Recognition of translation initiation factor SUI1 by a helical minibinder

The site on translation initiation factor SUI1 from Piroplasmida poses a problem of mixed chemistry. Its strands expose aliphatic side chains among polar ones, with lysines and arginines close by. A partner has to cover the nonpolar surface while compensating the polar groups that lose their water.

Target sequence: MPLEFDITGVTDPFSHSGGSEKGRNNCSSNFVHIRNQQRNGRKSVTTVQGLQDTLDLKKVVRALKKEFSCNGTVISHPEYGPIIQLQGDKRHDVVNFLERENLCSSDQIRLHGA

Starting binder, 92 residues: SKKNKRKLKRLIRKYRNRGKRAIKKIKSKRLRRRALRLLKRYKKMSKFIMENFDLQDDDEDERDLIALAQIDMENFLQNVIKLLIIDRKLNQ

Folding the sequences together gives this model.
């Protein structure tokens, strides 16, 4: 369940604070967070936050869009940095992609709500 | 492109206006105040989306941003309509 959604208000499309608000599982390292935001029960958006700044995220998004046949974009957030958005629930597909392409280590991945 | 920017602006205005019209129908002051807070968040979100639109490199990226942003615009309107439905039940 995506904990960053406010079901009673307009959701900030770039909110990524899940159920681990304070302390974020008390981890101090930079993790790659993969979340799915269910919107109104039928539409969802998958977000990928925390990929290394050295990666060309536009190329990553293009590959994801092609492989998953979905809409996707990179949004620049002033607090959280660049965030990949993919239409639909692509959480497990993204994990497989990141591991296969060695874009981050499996230990860095935090898959939320799966 | 100017075409995609005009489309995004039209969509933002469309959902804002639909939301405003639904808010005007809410009789309960408490529910109307809550709906106005949703509208305030929508306006802030719209500004952020417009800023990110200007950062996109090509038409495909622009179209994808618009498609994803429209999901959030629809969510805003649906939440306002939920408040209106609750209001109508209170006034039966």
């Amino acid at each position: 369940m995506p904990l960053e959604f406010d079901i009673t208000g307009v959701t900030d499309p770039f909110s990524h604070s899940g159920g681990s608000e304070k302390g974020r599982n008390n981890c101090s390292s930079n993790f790659v967070h993969i979340r799915n935001q269910q919107r109104n029960g039928r539409k969802s958006v998958t977000t990928v936050q925390g990929l290394q700044d050295t990666l060309d995220l536009k190329k990553v998004v293009r590959a994801l869009k092609k492989e998953f046949s979905c809409n996707g974009t990179v949004i620049s957030h002033p607090e959280y940095g660049p965030i990949i958005q993919l239409q639909g629930d692509k959480r497990h597909d993204v994990v497989n992609f990141l591991e296969r392409e060695n874009l981050c280590s499996s230990d860095q991945i935090r898959l939320h709500g799966a | 492109s100017k075409k995609n920017k005009r489309k995004l602006k039209r969509l933002i205005r469309k959902y804002r206006n639909r939301g405003k019209r639904a808010i005007k129908k809410i009789k309960s002051k408490r529910l109307r105040r809550r709906a106005l807070r949703l509208l305030k968040r929508y306006k802030k979100m719209s500004k952020f989306i417009m800023e990110n639109f200007d950062l996109q490199d090509d038409d495909e990226d622009e179209r994808d941003l618009i498609a994803l942003a429209q999901i959030d615009m629809e969510n805003f309107l649906q939440n306002v309509i939920k408040l209106l439905i609750i209001d109508r039940k209170l006034n039966q």

All structures and binding outcomes described here come from computation, not measurement. Each design is made from the running best and compared with it, and edited residues always belong to the binder.

1. The first design combines L55Q, D58E and L68N. L55 grazes target S76, D58 pairs with target R62, and L68, in helix 3, rests on target V45, G72, T73, Q85 and Q87. Due to these edits, the predicted interaction is undermined, and they are dropped. Q55 and E58 keep their partners, while N68 lies against target T73 and hydrogen-bonds to N71 and Q87. Lost nonpolar packing at 68 is the likeliest cause, though it is not isolated.

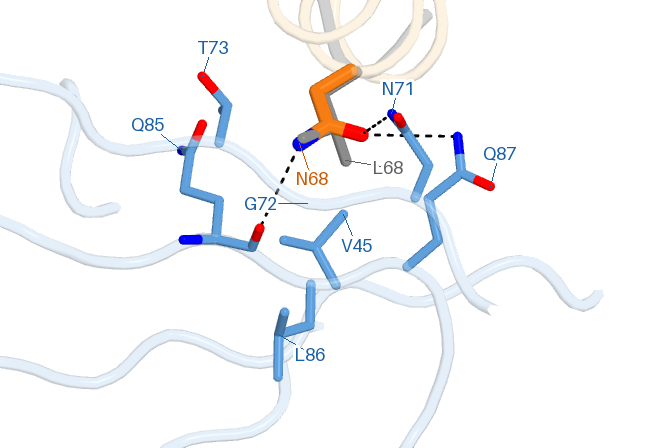
L68N beside target V45, N71, T73 and Q87, with the old side chain gray, the new one orange and target residues blue. Throughout, dashed lines are the polar contacts of just the one model drawn; a bond that most other predictions lack is treated as absent in the text.

2. Q78S shortens a helix 3 glutamine that only brushes target N40. Predicted affinity for the variant stays about the same, and the start remains the running best. Serine also brushes N40, although the binder shifts and its F48 leaves target P78. The glutamine appears to contribute little.

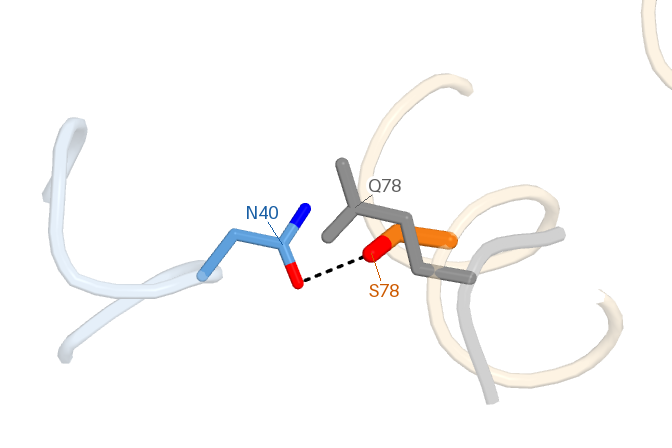
Q78S beside target N40.

3. E74W puts an indole in place of the helix 3 carboxylate paired with target K43. The substitution greatly reduces predicted affinity for the target and is discarded. The variant cannot be placed reliably, so lost charge pairing and added bulk are only plausible explanations.

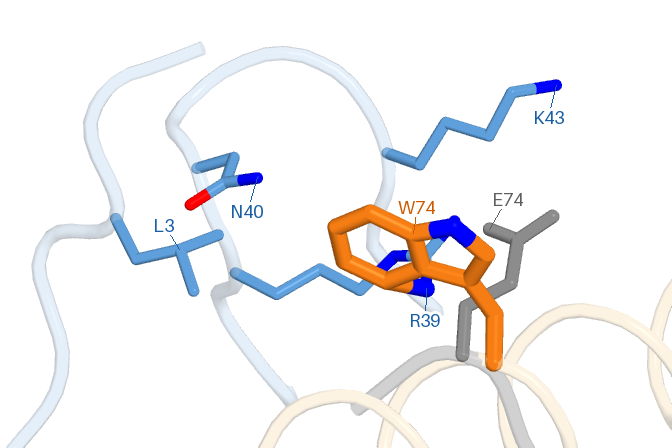
E74W with target L3, R39, N40 and K43.

4. D61N neutralizes a helix 3 aspartate that forms a salt bridge with target K58. Modelled binding after D61N is much weaker, so aspartate stays. N61 merely skims target K65, G72 and T73, and the binder moves, parting its L68 from target T73 and its I71 from target Q87. Since the side chains are similar in size, negative charge near the target's basic helix probably matters.

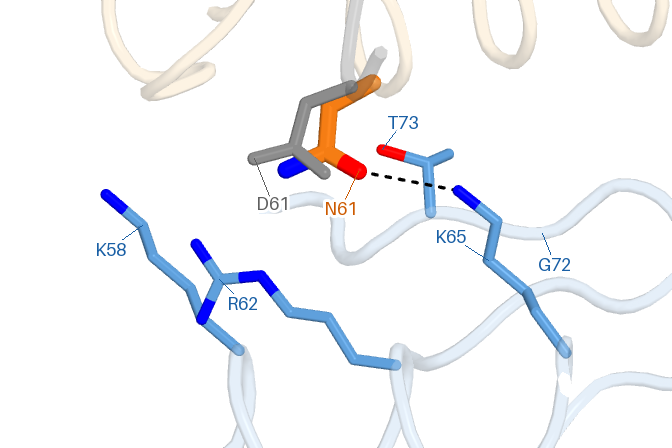
D61N with target K58, R62, K65 and T73.

5. L65F enlarges a helix 3 leucine that scarcely reaches target T73. Due to L65F, the computed interaction is reinforced, and this design becomes the running best. The ring lies on target T73 and I75, probably covering strand surface that leucine leaves open. As the binder resettles, F48 trades target P78 for T8, Q56 hydrogen-bonds to target T73, and target K58 exchanges its salt bridge with binder D61 for a hydrogen bond to the L55 backbone.

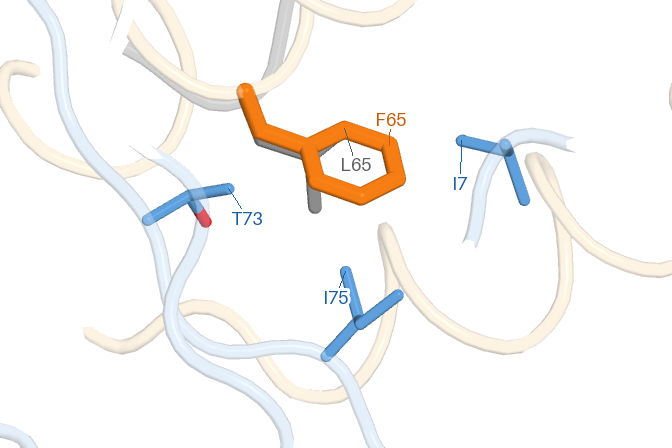
L65F with target I7, T73 and I75.

6. N52K replaces a helix 2 asparagine that rests on target I75 and hydrogen-bonds to the backbone of S76. Predicted affinity for the variant goes down sharply, and asparagine is retained. No dependable bound structure emerges. A long, charged lysine presumably cannot reproduce the short amide's fit against the strand.

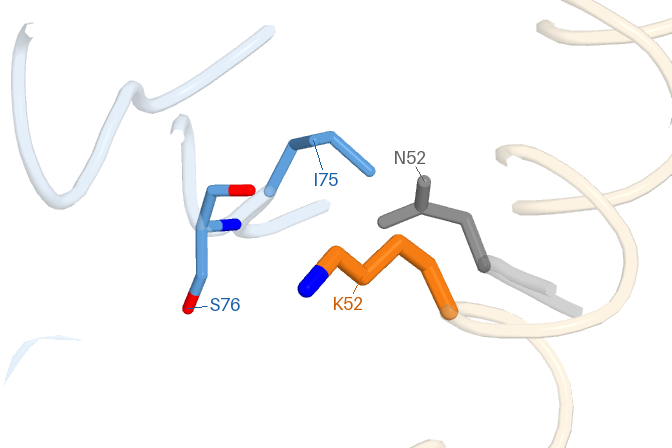
N52K beside target I75 and S76.

7. D64F changes a helix 3 aspartate that pairs with target K65, contacts N71 and hydrogen-bonds to the G72 backbone. The substitution severely reduces expected affinity and is not kept. The binding geometry is uncertain, but a phenyl ring can supply neither polar interaction, which may explain the loss.

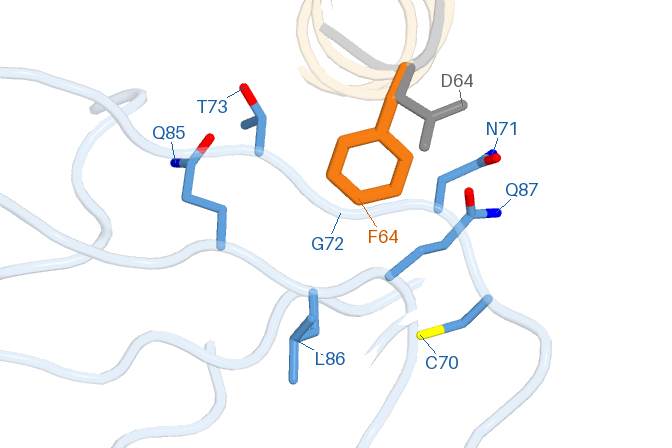
D64F, with the variant laid onto the earlier design's pose, near target N71, G72, T73 and Q87.

8. N52Y introduces an aromatic ring where asparagine meets target I75 and the S76 backbone. Predicted binding after N52Y is far weaker, and the running best stands. This variant also lacks a trustworthy placement. Together, lysine and tyrosine suggest that the position needs the amide's size and geometry as well as an ability to hydrogen-bond.

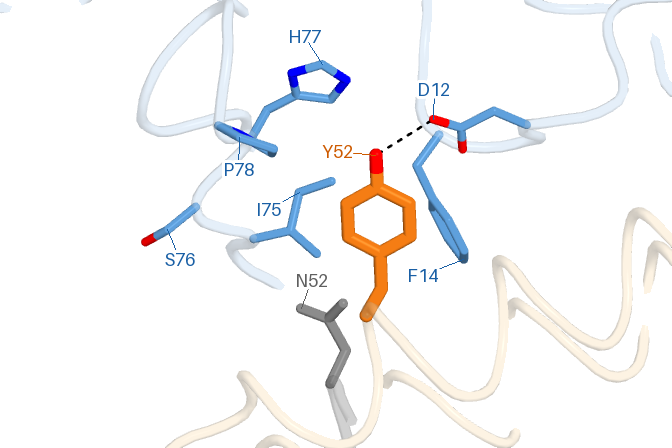
N52Y with target F14, I75, S76 and H77.

9. R41E reverses the charge of a helix 2 residue lying against target F5. The modelled interaction is essentially undisturbed by R41E, and the edit is not adopted here. E41 finds no lasting partner, while binder F48 and I49 lose target T8 and I7, respectively. These contacts seem dispensable in this setting.

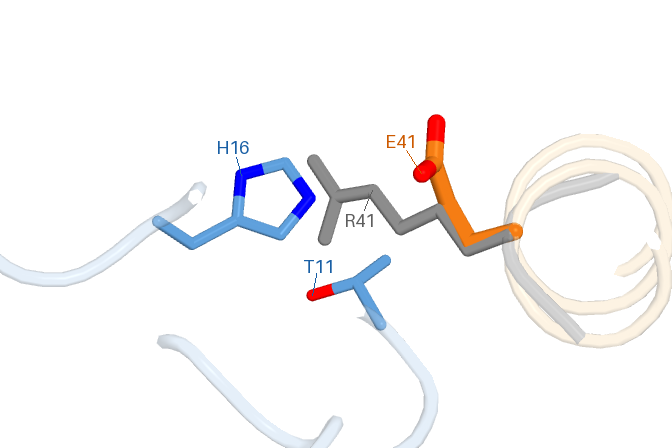
R41E, with the old binder laid onto the new pose, near target T11 and H16.

10. L38T, D61H and N79D come together. L38 in helix 2 grazes target E4 and F5; in helix 3, D61 now pairs with target R62 and N79 brushes target E4. Predicted affinity goes down steeply, and none is kept. T38 loses contact, D79 just reaches target N40, and H61 sits loosely near target R62 and K65 without a salt bridge. Binder I71 also leaves target R39. Lost charge at 61 would agree with D61N, but the other edits may contribute.

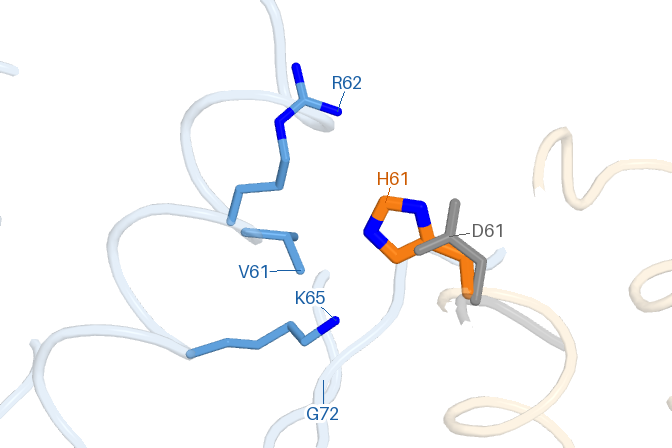
D61H with target V61, R62, K65 and G72.

11. R88K exchanges basic residues at a helix 3 position with no persistent target contact. The substitution is roughly neutral with respect to predicted affinity and is left out. Lysine likewise stays clear of the target, which probably explains the indifference, although binder I49 loses touch with target I7.

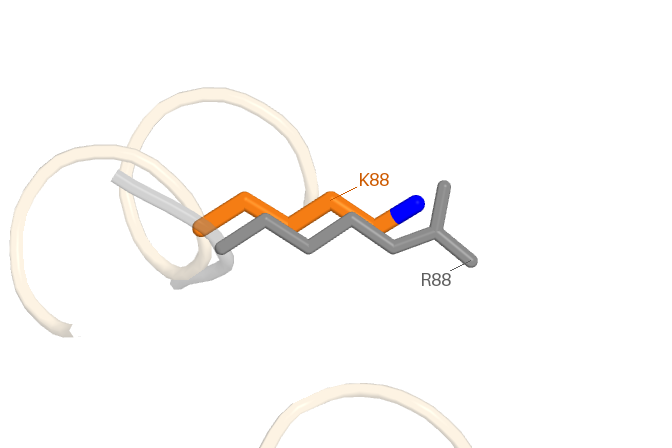
R88K, with no target residue near enough to draw.

12. Q56K alters a loop glutamine that hydrogen-bonds to target T73 and the V74 backbone. Computed binding after Q56K is stronger, and the edit joins the running best. K56 keeps the V74 bond, while binder D61 leaves target R62 to bond with T73. Binder L55 and D57 lose contacts with target K58. This mixed rearrangement does not clearly explain the gain.

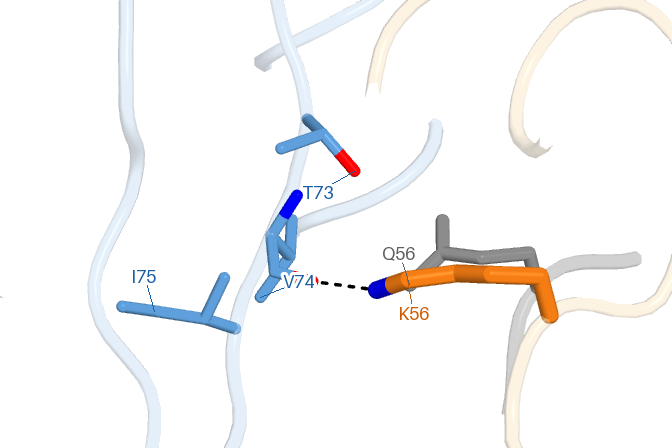
Q56K beside target T73, V74 and I75.

13. Q78M swaps an amide for a thioether where glutamine now leans on target N40. The predicted interaction is largely undisturbed by Q78M, so glutamine stays. Methionine makes the same contact, suggesting, as serine does, that this position is chemically tolerant.

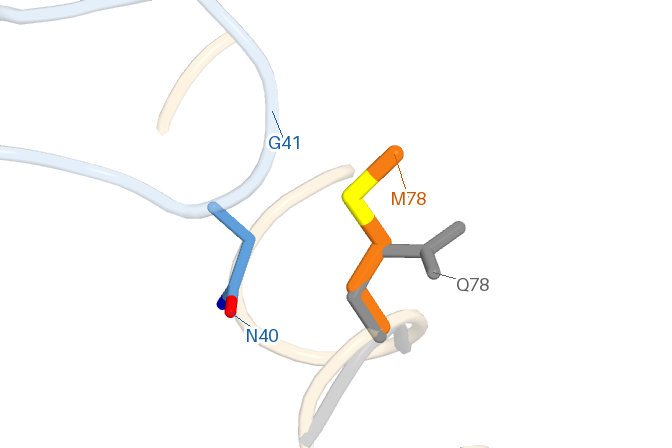
Q78M beside target N40 and G41.

14. E60D, F65Y and I71R all fall in helix 3. E60 pairs with target K65, F65 covers target T73 and I75, and I71 nestles among target R39, K43, V45 and Q87. Expected affinity for the variant goes far down, and all are discarded. No reliable complex is obtained. Arginine could be repelled by target R39 and K43, but the shorter acid or added hydroxyl may also be responsible.

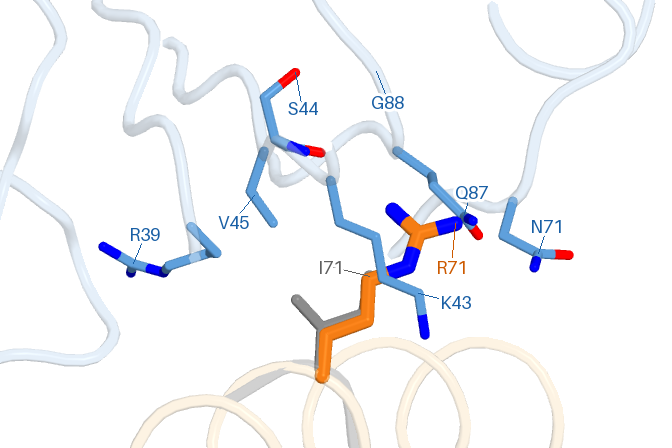
I71R, with the variant laid onto the earlier design's pose, among target R39, K43, V45 and Q87.

15. R41E is combined with L55K and D72E. R41 now contacts target F5 and pairs with E4, loop residue L55 grazes target S76, and D72 in helix 3 touches target I7 and pairs with R39. The substitutions enhance predicted affinity, and all are carried forward. E41 lies against target L3 and F5, K55 remains peripheral, and E72 keeps the aspartate's contacts while adding packing against target R39. The extra methylene may help, but no edit can be credited alone.

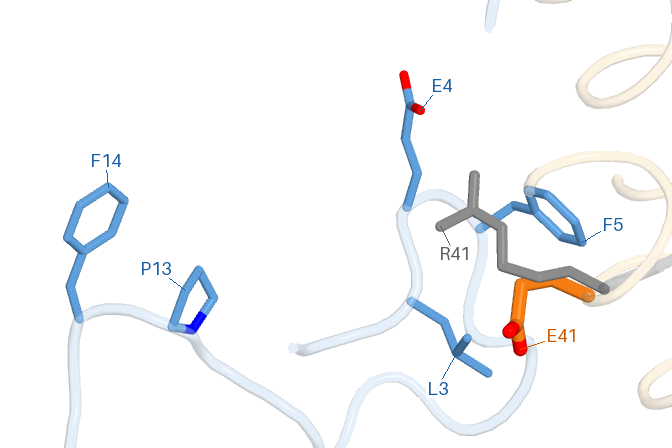
R41E with target L3, E4, F5 and F14.

16. M45V and F48Y in helix 2 accompany Q78S. M45 touches target F5, F48 spans target I7, T8, I75, S76 and H77, and Q78 meets target N40. Modelled binding after these edits is weaker, leaving the running best unchanged. V45 and S78 keep their partners, but Y48 retains packing only against target I7 and hydrogen-bonds to the S76 backbone. Binder N75, N79 and K82 lose hydrogen bonds to target N40. Either set of losses could be responsible.

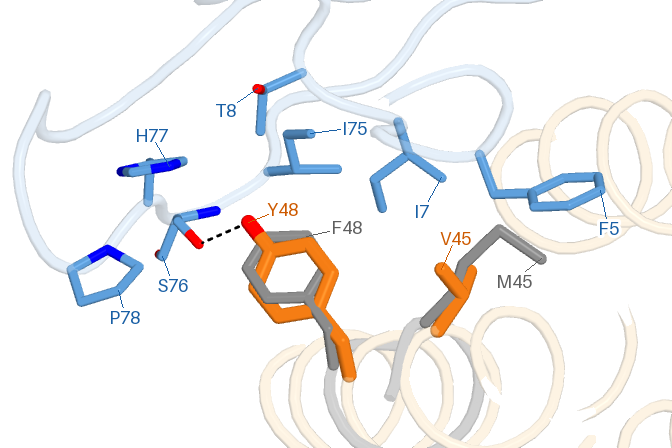
F48Y and M45V with target F5, I7, I75 and S76.

17. L68I, E72D and N75D modify helix 3. L68 covers the patch around target V45, E72 engages target I7 and R39, and N75 contacts target R39 and hydrogen-bonds to N40. The computed interaction is practically undisturbed by these edits, which are not adopted. I68 gives up target T73 and Q87 but gains N71, D72 keeps only the salt bridge, and D75 preserves the asparagine's contacts. The essential chemistry apparently survives, though opposing effects could cancel.

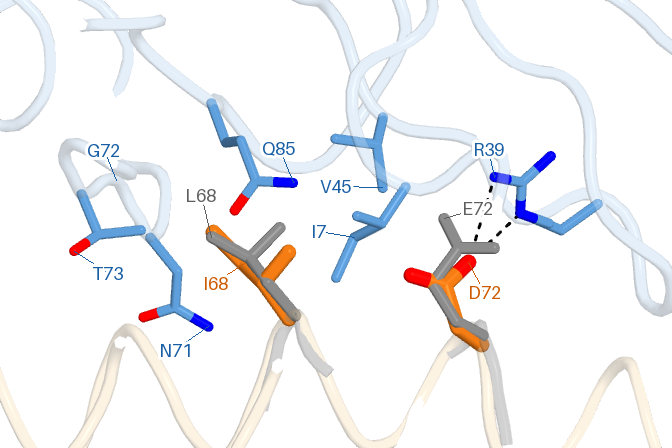
L68I and E72D with target I7, R39, V45 and Q85.

18. F48R places a charged side chain where the ring bridges target I7 and T8 to I75, S76 and H77. Predicted affinity for the variant goes down, and phenylalanine stays. The binder shifts, bringing R48, M45 and I49 against target F14 and parting E72 from target I7. Arginine seems poorly suited to the surface between the target's isoleucines.

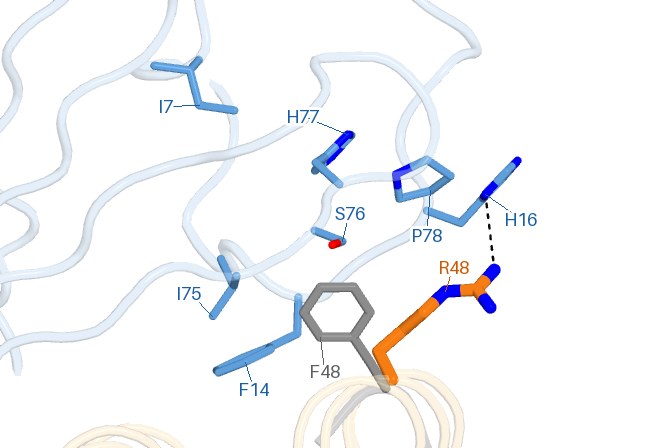
F48R with target I7, F14, I75 and H77.

19. L68F enlarges the leucine seated on target V45, G72, T73, Q85 and Q87. Predicted binding after L68F is weaker, so leucine is retained. The ring additionally reaches target N71 and L86, but binder D64 loses its hydrogen bond to the target G72 backbone, and binder I71 loses target Q87. The added bulk probably displaces its neighbors.

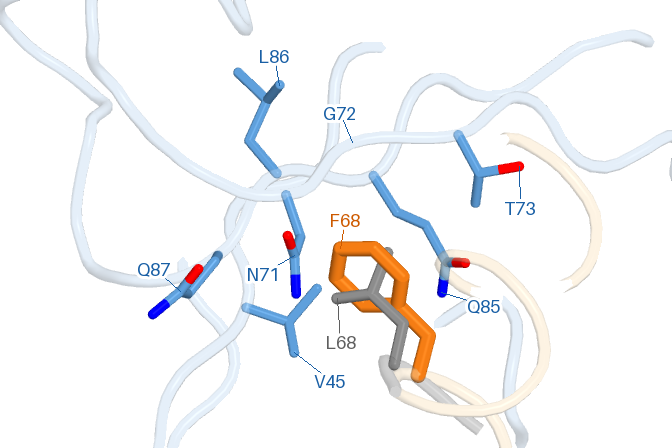
L68F with target V45, N71, G72, L86 and Q87.

The best overall is design 15, which carries R41E, L55K, Q56K, L65F and D72E. Its interface is modelled with confidence, and it is predicted to bind far better than the start.

Final sequence: SKKNKRKLKRLIRKYRNRGKRAIKKIKSKRLRRRALRLLKEYKKMSKFIMENFDKKDDDEDERDFIALAQIEMENFLQNVIKLLIIDRKLNQ

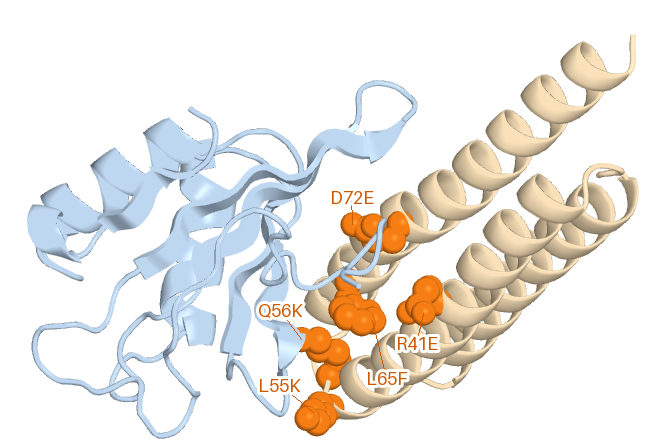
The final complex, with the target pale blue, the binder pale orange and side chains that differ from the start as orange spheres.

For this target, the predictions favor a nonpolar center of well-matched side chains: binder F48 and F65 around target I75, and a medium aliphatic residue at 68 alongside I71 over target V45. They favor short polar groups against the target backbone, with binder N52 meeting S76 and D64 meeting G72, and lysine over glutamine at 56, beside target V74. Acids complete the preferred surface: binder 57 faces target K58, 60 and 64 face K65, 72 faces R39, and 74 faces K43. Aspartate is also favored at binder 61, although its partner varies.

Binder positions 78 and 88 appear tolerant of the changes tried. The predictions argue against removing the acids at 61, 64 or 74, enlarging 52, placing arginine at 48, or putting a ring at 68. Phenylalanine in place of leucine is favored at 65, where leucine falls short of the target, and disfavored at 68, where leucine already fits.